# A nanobody on the flagellar chaperone FliS, mutant by mutant

The target is the flagellar secretion chaperone FliS from Lautropia, possibly only one domain of it: MFARMHRPSAAAYHAVEIESAVHHTDPHRLVEMLFDGAVTAVMKAGMALKQGNFAAKGESTSKAIRIIDEGLKASLDPSVGSISTNLGMLYDYMTQTLLQANLHNELEKYEEVERLLKDLRDAWQAIRPQVVKSPLYA

The binder is a nanobody, which starts as: QVQLVETGGGLVQPGGSLRLSCTASGFTSNFALRTWYRQAPGKQRELVAVIFSNIDYSNYTDSVRGRFTISRDNTKNMVYLQMNSLKPEDTAVYYCNVKGSKSWGQGTQVTVSS

Co-folded model of the target and the binder:
């Protein structure tokens, strides 16, 4: 018998699935800004940790957690079922991982959450048509 | 139920300034994400700016970045939009909102005209 650690991945989420999970009254640009803000805050926390600036690390970690929980997770439409539930669980994983990274000064955990957020942002950006507004976004 | 009241609009010359205010009341306090939108005649409502009430994060649409500043007063449950260097293309009805609210206020008219 063996024990196995299994890291969550954003690779299982496609742009269509993320779009389906987001409340339809939130404009695409708002959710995009929330991803950008969360990525920036996580990057700043990692940089502050590298510099030994623990006060700035804590502040940036708290900012990232609030943007994820009160912005991104709050944008989920709970009525769409398992898609919204699964993305919500991924957001919860991110915030718990950031709490642990902050408590134990673990740069690798900041980098993991940064990767996950960037992957989700890239998937979200892929549903933004370039020429004419898609009927899916009317 | 959230009630939203926008004030501070008016007629101003190009290059002028206005300060809009947003009061939110009802069952809400400390909503984290507050927003401003605008709607010009014949156009769809568009996002202008966002601010979190509980952290230092705000952002702007590109057309207003550097000219508009969003700010907040949590003790009064108010959000403000300072609009500087106003242009005729800023003419619109401005609306504030709170994430999760489906209702809108009446908005406040901003008219920039020479």
């Amino acid at each position: 018998m063996f024990a196995r650690m299994h890291r969550p991945s954003a690779a299982a989420y496609h742009a269509v699935e993320i779009e389906s999970a987001v409340h339809h009254t939130d404009p695409h640009r708002l959710v995009e800004m929330l991803f950008d803000g969360a990525v920036t805050a996580v990057m700043k926390a990692g940089m502050a940790l590298k510099q030994g600036n623990f006060a700035a690390k804590g502040e940036s970690t708290s900012k990232a957690i609030r943007i994820i929980d009160e912005g991104l997770k709050a944008s989920l439409d709970p009525s769409v079922g398992s898609i919204s539930t699964n993305l919500g669980m991924l957001y919860d994983y991110m915030t718990q991982t950031l709490l642990q990274a902050n408590l134990h000064n673990e740069l690798e955990k900041y980098e993991e959450v940064e990767r996950l957020l960037k992957d989700l942002r890239d998937a979200w950006q892929a549903i933004r048509p370039q020429v004419v507004k898609s009927p899916l976004y009317a | 139920q959230v009630q939203l009241v926008e004030t501070g609009g008016g007629l101003v010359q190009p290059g002028g300034s206005l300060r809009l205010s947003c009061t939110a009341s009802g069952f809400t306090s400390n909503f984290a994400l507050r927003t401003w939108y605008r709607q010009a005649p014949g156009k769809q409502r568009e996002l202008v700016a966002v601010i979190f009430s509980n952290i230092d994060y705000s952002n702007y649409t590109d057309s207003v970045r550097g000219r508009f500043t969003i700010s907040r007063d949590n003790t009064k449950n108010m959000v403000y939009l300072q609009m500087n260097s106003l242009k005729p293309e800023d003419t619109a009805v401005y609306y504030c909102n709170v994430k999760g609210s489906k209702s809108w206020g009446q908005g406040t008219q901003v008219t920039v005209s020479s």

FliS is known for escorting flagellin before its export. Every structure and every binding effect described here is a computed prediction; nothing has been measured.

Numbers run sequentially along each chain, so the nanobody's do not follow an antibody scheme. The site on FliS is mostly helical. L30, M33, L34 and I67 give it a greasy centre, G37, G71, A74 and S75 offer small surfaces, and charges surround them: D26 and E70 are acidic, R29, K63 and R66 basic.

In the starting model, CDR2 covers much of this ground. The binder's F52 lies against L34 and I67, I55 against K63, R66 and I67, and Y57 against G37 and I67. CDR1 places L33 on L30, while CDR3 sends K99 towards D26. Framework residues Y37 and L47 add contacts to P27 and to R29, L30 and M33. This design is the first "current lead", the one each mutant is compared with until another replaces it.

## 1. I55Q

The binder is altered by a single swap in CDR2, I55Q. In the current lead, I55 rests on the target's I67 and on the side chains of K63 and R66.

Its predicted grip on the target is thereby loosened severely, and I55 stays. The model gives no dependable placement for Q55, so its new contacts are unknown. A likely reason is that a polar amide is a poor substitute for a greasy side chain beside I67.

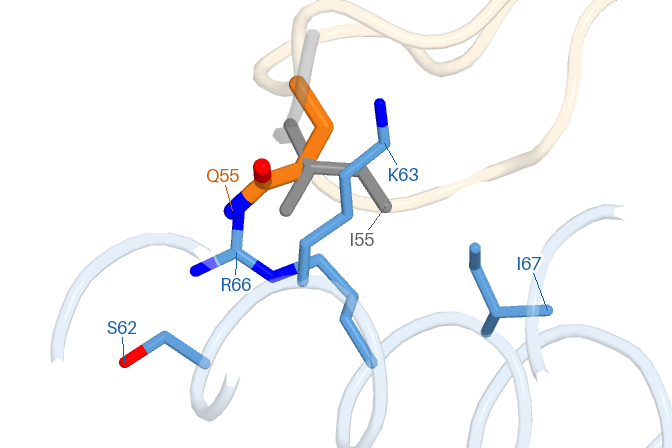
Close-up of I55Q, with the old side chain in gray, the new one in orange and the target's S62, K63, R66 and I67 in blue. These views use one predicted model apiece and draw its polar contacts as dashes; some don't hold up in repeat predictions, and the text doesn't count them.

## 2. F52W and N59D

The binder is changed by two CDR2 swaps, F52W and N59D. F52 sits on the target's L34 and I67, and N59 touches M33.

What follows for binding is, by prediction, a large impairment, so neither swap is kept. Neither new side chain can be placed with confidence. Tryptophan is bulkier than phenylalanine and aspartate brings a charge close to greasy M33; either could do harm, and the pair does not say which.

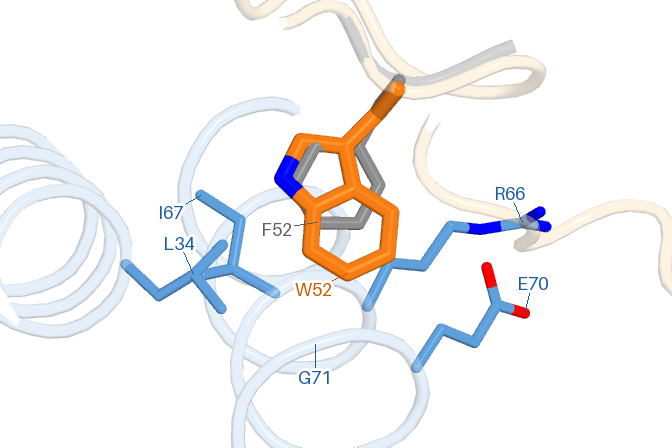
Close-up of F52W laid onto the earlier design's pose, with the target's L34, R66, I67, E70 and G71.

## 3. I55F and N59Y

Two swaps again fall in CDR2: I55F, where isoleucine meets K63, R66 and I67 of the target, and N59Y, where asparagine meets M33.

Relative to the current lead, I55F and N59Y together make the predicted interaction with the target far weaker. The lead is unchanged. Where the two rings would settle is unclear from the model. Both are much larger than the side chains they replace, so crowding is a plausible cause, though the share of each swap is unknown.

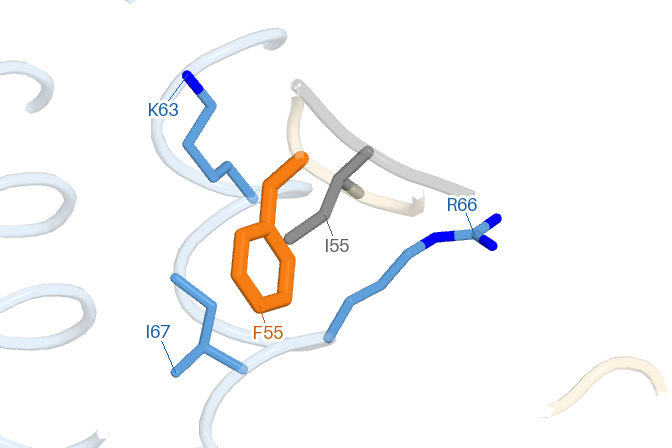
Close-up of I55F laid onto the earlier design's pose, with the target's K63, R66 and I67.

## 4. D56I

This mutant alters the binder by D56I alone. D56, in CDR2, hydrogen-bonds to the target's K63 through its backbone, which leaves its acidic side chain free of any listed contact.

The predicted grip on the target is far looser as a result, and D56 is retained. I56 has no reliable position in the model. Since the swap removes a negative charge near the positive K63, lost electrostatic attraction is a reasonable guess.

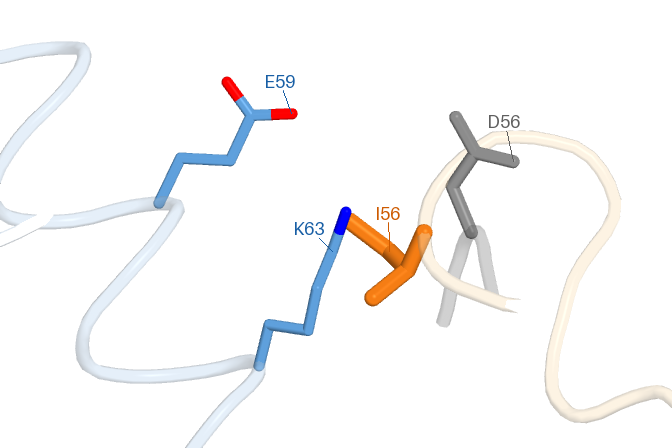
Close-up of D56I laid onto the earlier design's pose, with the target's E59 and K63.

## 5. D56Y and K99M

The binder is changed by D56Y in CDR2 and K99M in CDR3. D56 makes the backbone hydrogen bond to K63. K99 forms a salt bridge with the target's D26, lies along A74 and S75, and hydrogen-bonds to S75.

What follows for binding is a predicted impairment, plain rather than large, and both swaps are dropped. The new contacts cannot be read with any certainty. D56Y, like D56I, takes a negative charge away from K63, which may contribute; what K99M does by itself remains open.

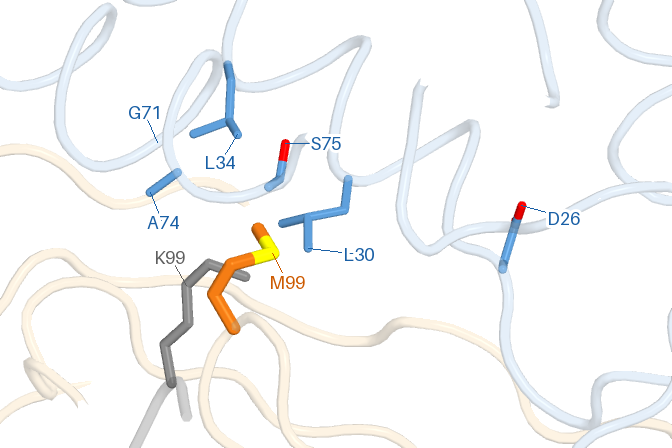
Close-up of K99M, with the target's D26, L30, L34, G71, A74 and S75.

## 6. F52Y, D56Y and Y57F

Three CDR2 swaps come together: F52Y, D56Y and Y57F. F52 covers L34 and I67, and D56 holds K63 through its backbone. Y57 lies against G37 and I67 while its side chain hydrogen-bonds to the backbone of M33.

Relative to the current lead, the trio makes the predicted interaction with the target much weaker, and none of it is carried forward. The model commits to no clear contacts for the three. Phenylalanine at 57 has no hydroxyl, so it cannot make tyrosine's hydrogen bond to M33; that may be part of the loss, but the swaps are not separated.

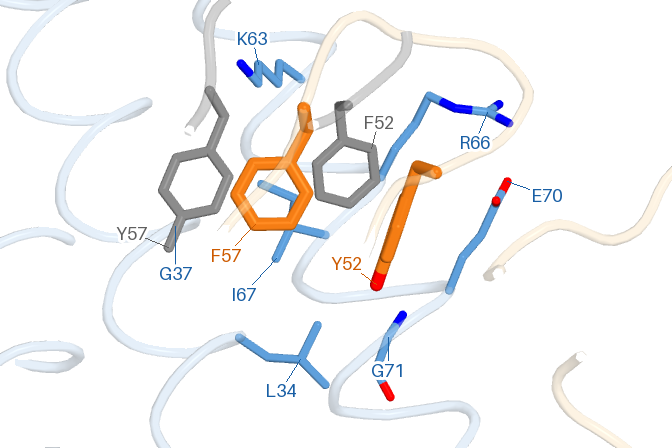
Close-up of Y57F and F52Y, with the target's L34, G37, K63, R66, I67, E70 and G71.

## 7. L33S and K102N

The binder is altered by L33S in CDR1 and K102N in CDR3. L33 sits on the target's L30, whereas K102 has no lasting contact with the target.

Its grip is thereby loosened a great deal, according to the prediction, and the lead stands. Neither S33 nor N102 is placed convincingly. Serine is small and polar, so it probably serves L30 less well than leucine does, though K102N cannot be excluded as a contributor.

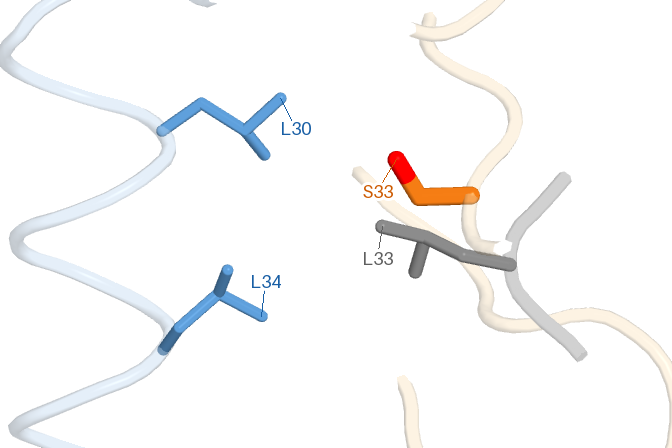
Close-up of L33S, with the target's L30 and L34.

## 8. L33I, V50G and F52S

The binder is changed by L33I in CDR1 and by V50G and F52S in CDR2. All three old residues are greasy and face greasy parts of the target: L33 meets L30, V50 meets L30 and M33, and F52 meets L34 and I67.

What follows for binding is a large predicted impairment, and the three swaps are discarded. No trustworthy contacts emerge for the new residues. V50G and F52S both strip away hydrophobic bulk, which is the likeliest problem, although the mutant cannot divide the blame.

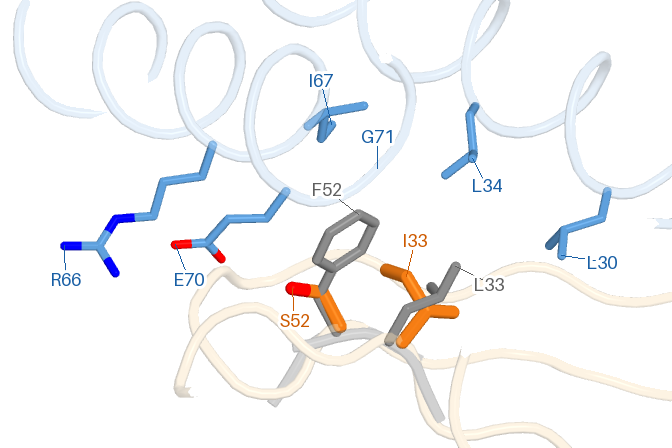
Close-up of F52S and L33I laid onto the earlier design's pose, with the target's L30, L34, R66, I67, E70 and G71.

## 9. D56E

One swap, D56E, returns to the CDR2 position whose backbone hydrogen-bonds to the target's K63.

Relative to the current lead, D56E makes the predicted interaction neither stronger nor weaker, to within a small margin. The lead keeps D56. E56 retains the backbone hydrogen bond, and the binder's K99 now also lies against D26. Glutamate preserves the negative charge near K63, which probably explains why so little changes.

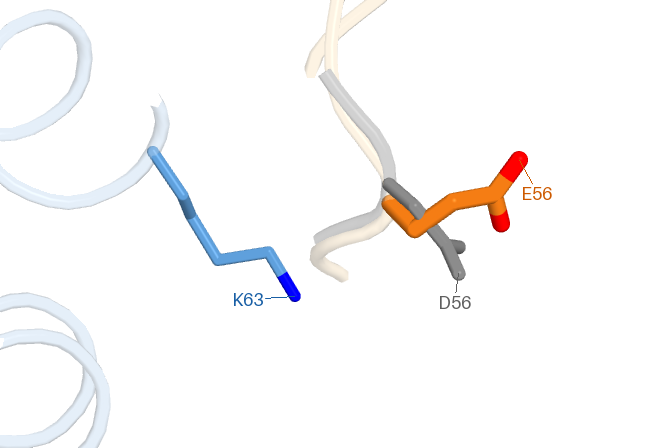
Close-up of D56E, with the target's K63.

## 10. A32T, I55L and Y57S

The binder is altered by A32T in CDR1 and by I55L and Y57S in CDR2. A32 touches the target's E70, and I55 covers K63, R66 and I67. Y57 rests on G37 and I67 and hydrogen-bonds to the backbone of M33.

Its predicted grip on the target is thereby loosened severely, and all three swaps are set aside. The new side chains have no settled positions. Y57S removes a whole aromatic ring, a likely source of trouble, but the other two swaps may share in it.

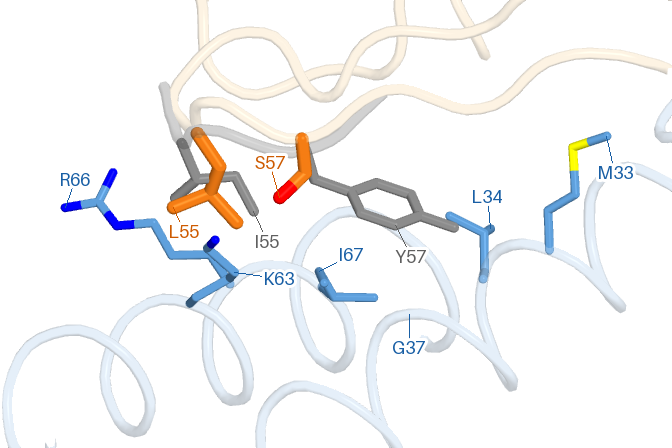
Close-up of I55L and Y57S laid onto the earlier design's pose, with the target's M33, L34, G37, K63, R66 and I67.

## 11. F31R

The binder is changed by one CDR1 swap, F31R. F31 has no steady contact with the target.

What follows for binding is a large predicted enhancement, and the design carrying R31 becomes the current lead. The contacts do not explain this: R31 touches nothing on the target steadily either, and A32 even loses its contact with E70. Arginine's positive charge might help at a distance, but that is only a guess.

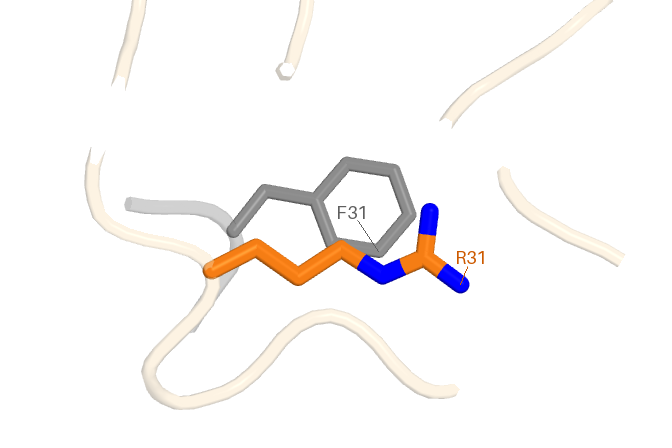
Close-up of F31R, with no target residue close enough to be drawn.

## 12. D56G

On the R31 background comes the single swap D56G, again at the residue whose backbone bonds to the target's K63.

Relative to the current lead, D56G makes the predicted interaction with the target far weaker, so D56 remains. Yet G56 keeps the backbone hydrogen bond to K63. That bond is therefore not enough by itself, and the loss of the acidic side chain near K63 is the probable reason.

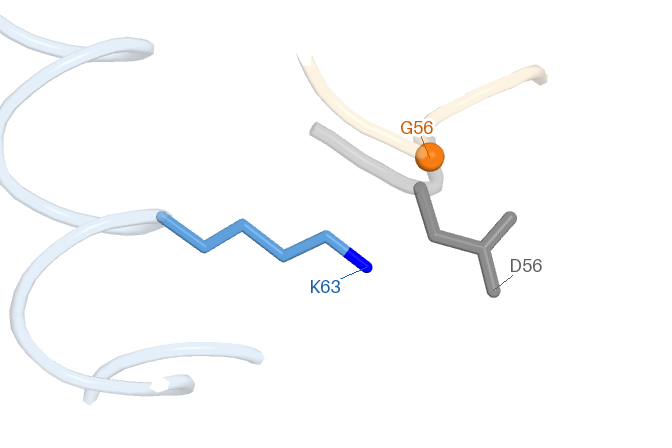
Close-up of D56G, with the target's K63.

## 13. L33V, K99L and K102R

The binder is altered by L33V in CDR1 and by K99L and K102R in CDR3. In the current lead, L33 touches the target's L34. K99 pairs with D26 and lies along A74 and S75, while K102 has no steady contact.

Its grip on the target is thereby tightened, by prediction, and all three swaps join R31 in the new lead. L99 gives up the salt bridge but spreads over D26, L30, G71, A74 and S75. R102 reaches T25, while V33 makes only fleeting contacts. Elsewhere, A32 regains E70, T35 meets L30 and F52 adds G71, though V50 lets go of M33. The broader greasy contact of L99 may help, but the three swaps are not tested apart.

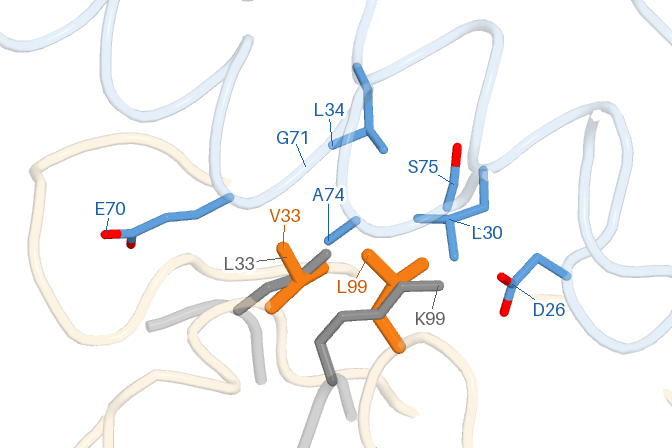
Close-up of K99L and L33V, with the target's D26, L30, L34, E70, G71, A74 and S75.

## 14. I55V, L99F and S101V

The binder is changed by I55V in CDR2 and by L99F and S101V in CDR3. I55 covers K63, R66 and I67 of the target, L99 spans D26, L30, G71, A74 and S75, and S101 only grazes T25.

What follows for binding is a large predicted impairment, and none of the swaps is adopted. V55 still meets K63 and R66 but not I67, F99 touches the same residues as L99, and V101 has no steady contact. F52 also loses E70 and G71. Phenylalanine's extra size at 99 might disturb the fit, but the contacts do not settle the matter.

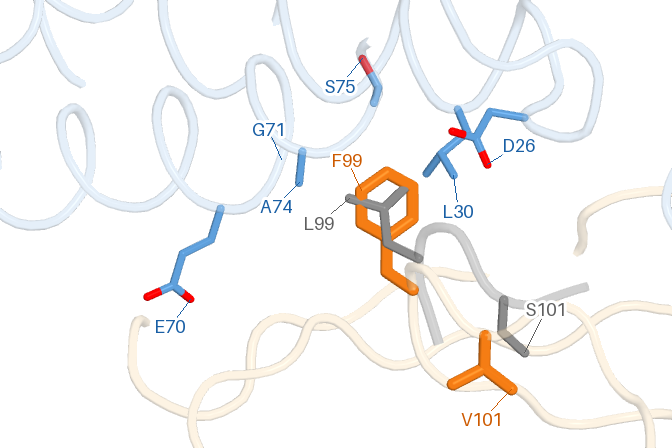
Close-up of L99F and S101V, with the target's D26, L30, E70, G71, A74 and S75.

## 15. N54S and I55V

Two neighbouring CDR2 swaps are made, N54S and I55V. N54 hydrogen-bonds to the target's E70, and I55 meets K63, R66 and I67.

Relative to the current lead, N54S and I55V together make the predicted interaction with the target stronger, and both are carried forward. S54 keeps the hydrogen bond to E70. V55 holds K63 and R66 without I67, and Y57 gains a hydrogen bond to the backbone of G37. The smaller side chains may let the loop settle better, though neither swap can claim the gain alone.

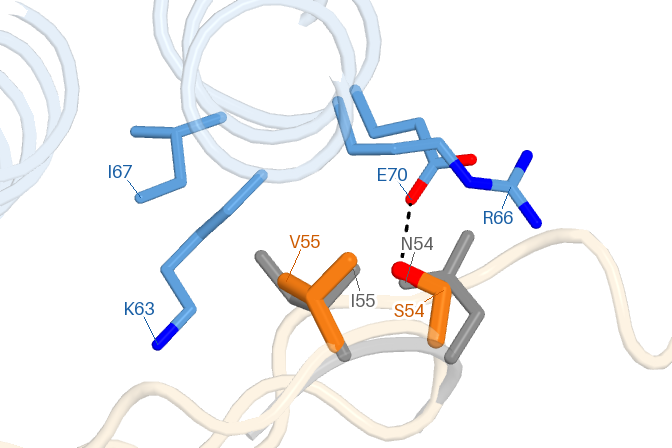
Close-up of I55V and N54S, with the target's K63, R66, I67 and E70.

## 16. S54E

The binder is altered by S54E alone, at the CDR2 serine that hydrogen-bonds to the target's E70.

Its predicted grip on the target is thereby loosened, plainly though not drastically, and S54 stays. E54 loses the bond to E70 and leans on R66 instead. Two negative charges facing each other at 54 and E70 are the likely cause.

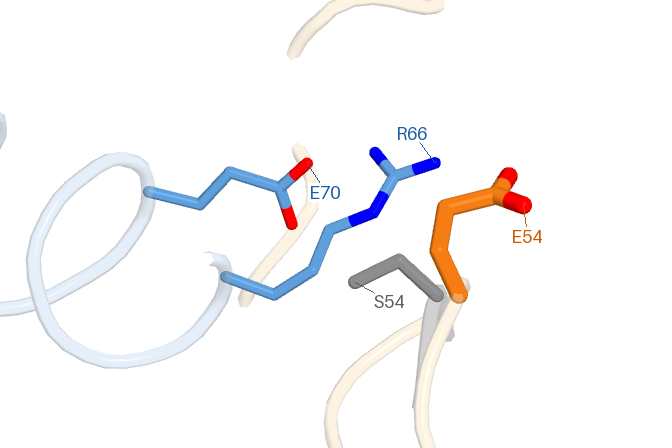
Close-up of S54E, with the target's R66 and E70.

## The design that stands

The overall best is the mutant with N54S and I55V, which also carries F31R, L33V, K99L and K102R. It is predicted to bind far more strongly than the start: QVQLVETGGGLVQPGGSLRLSCTASGFTSNRAVRTWYRQAPGKQRELVAVIFSSVDYSNYTDSVRGRFTISRDNTKNMVYLQMNSLKPEDTAVYYCNVLGSRSWGQGTQVTVSS

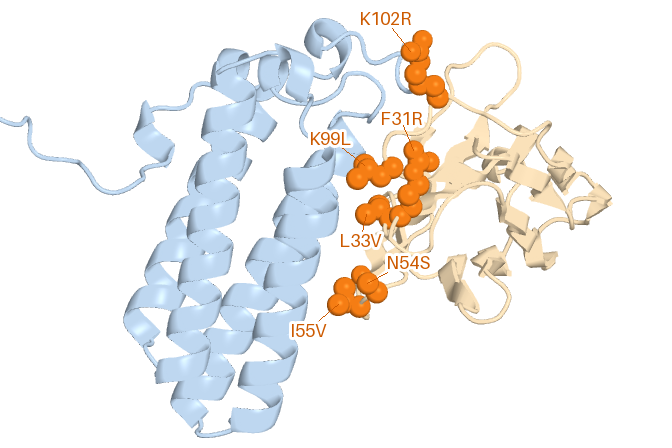
The whole final complex, with the target in pale blue, the binder in pale orange and the side chains that differ from the start as orange spheres.

## What this target wants from a binder

The predictions favor a CDR2 that carries the middle of the interface. Position 52 seems to want phenylalanine, over L34, I67, E70 and G71; tryptophan, tyrosine and serine all appear in much weaker mutants, but never alone. Position 55 suits a branched, greasy side chain, isoleucine or valine, on K63 and R66. Glutamine fails there by itself, while phenylalanine and leucine fail only in company.

Position 56 gives the clearest lesson: keep an acid near K63. Aspartate and glutamate are predicted to be equivalent, while isoleucine and glycine each cost a great deal. At 57, tyrosine offers both a ring and hydrogen bonds to the backbone of M33 and G37, though its replacements were tested only in groups. At 54, a small polar residue that can bond to E70 is favored, and glutamate is best avoided.

In CDR3, leucine at 99 belongs to the better combination and covers D26, L30, G71, A74 and S75; methionine and phenylalanine appear in weaker ones, with the blame unresolved. Arginine at 102 adds contact with T25. In CDR1, valine at 33 is accepted, whereas serine there falls in a much weaker pair. Arginine at 31 is strongly favored on its own, for reasons the contacts do not show.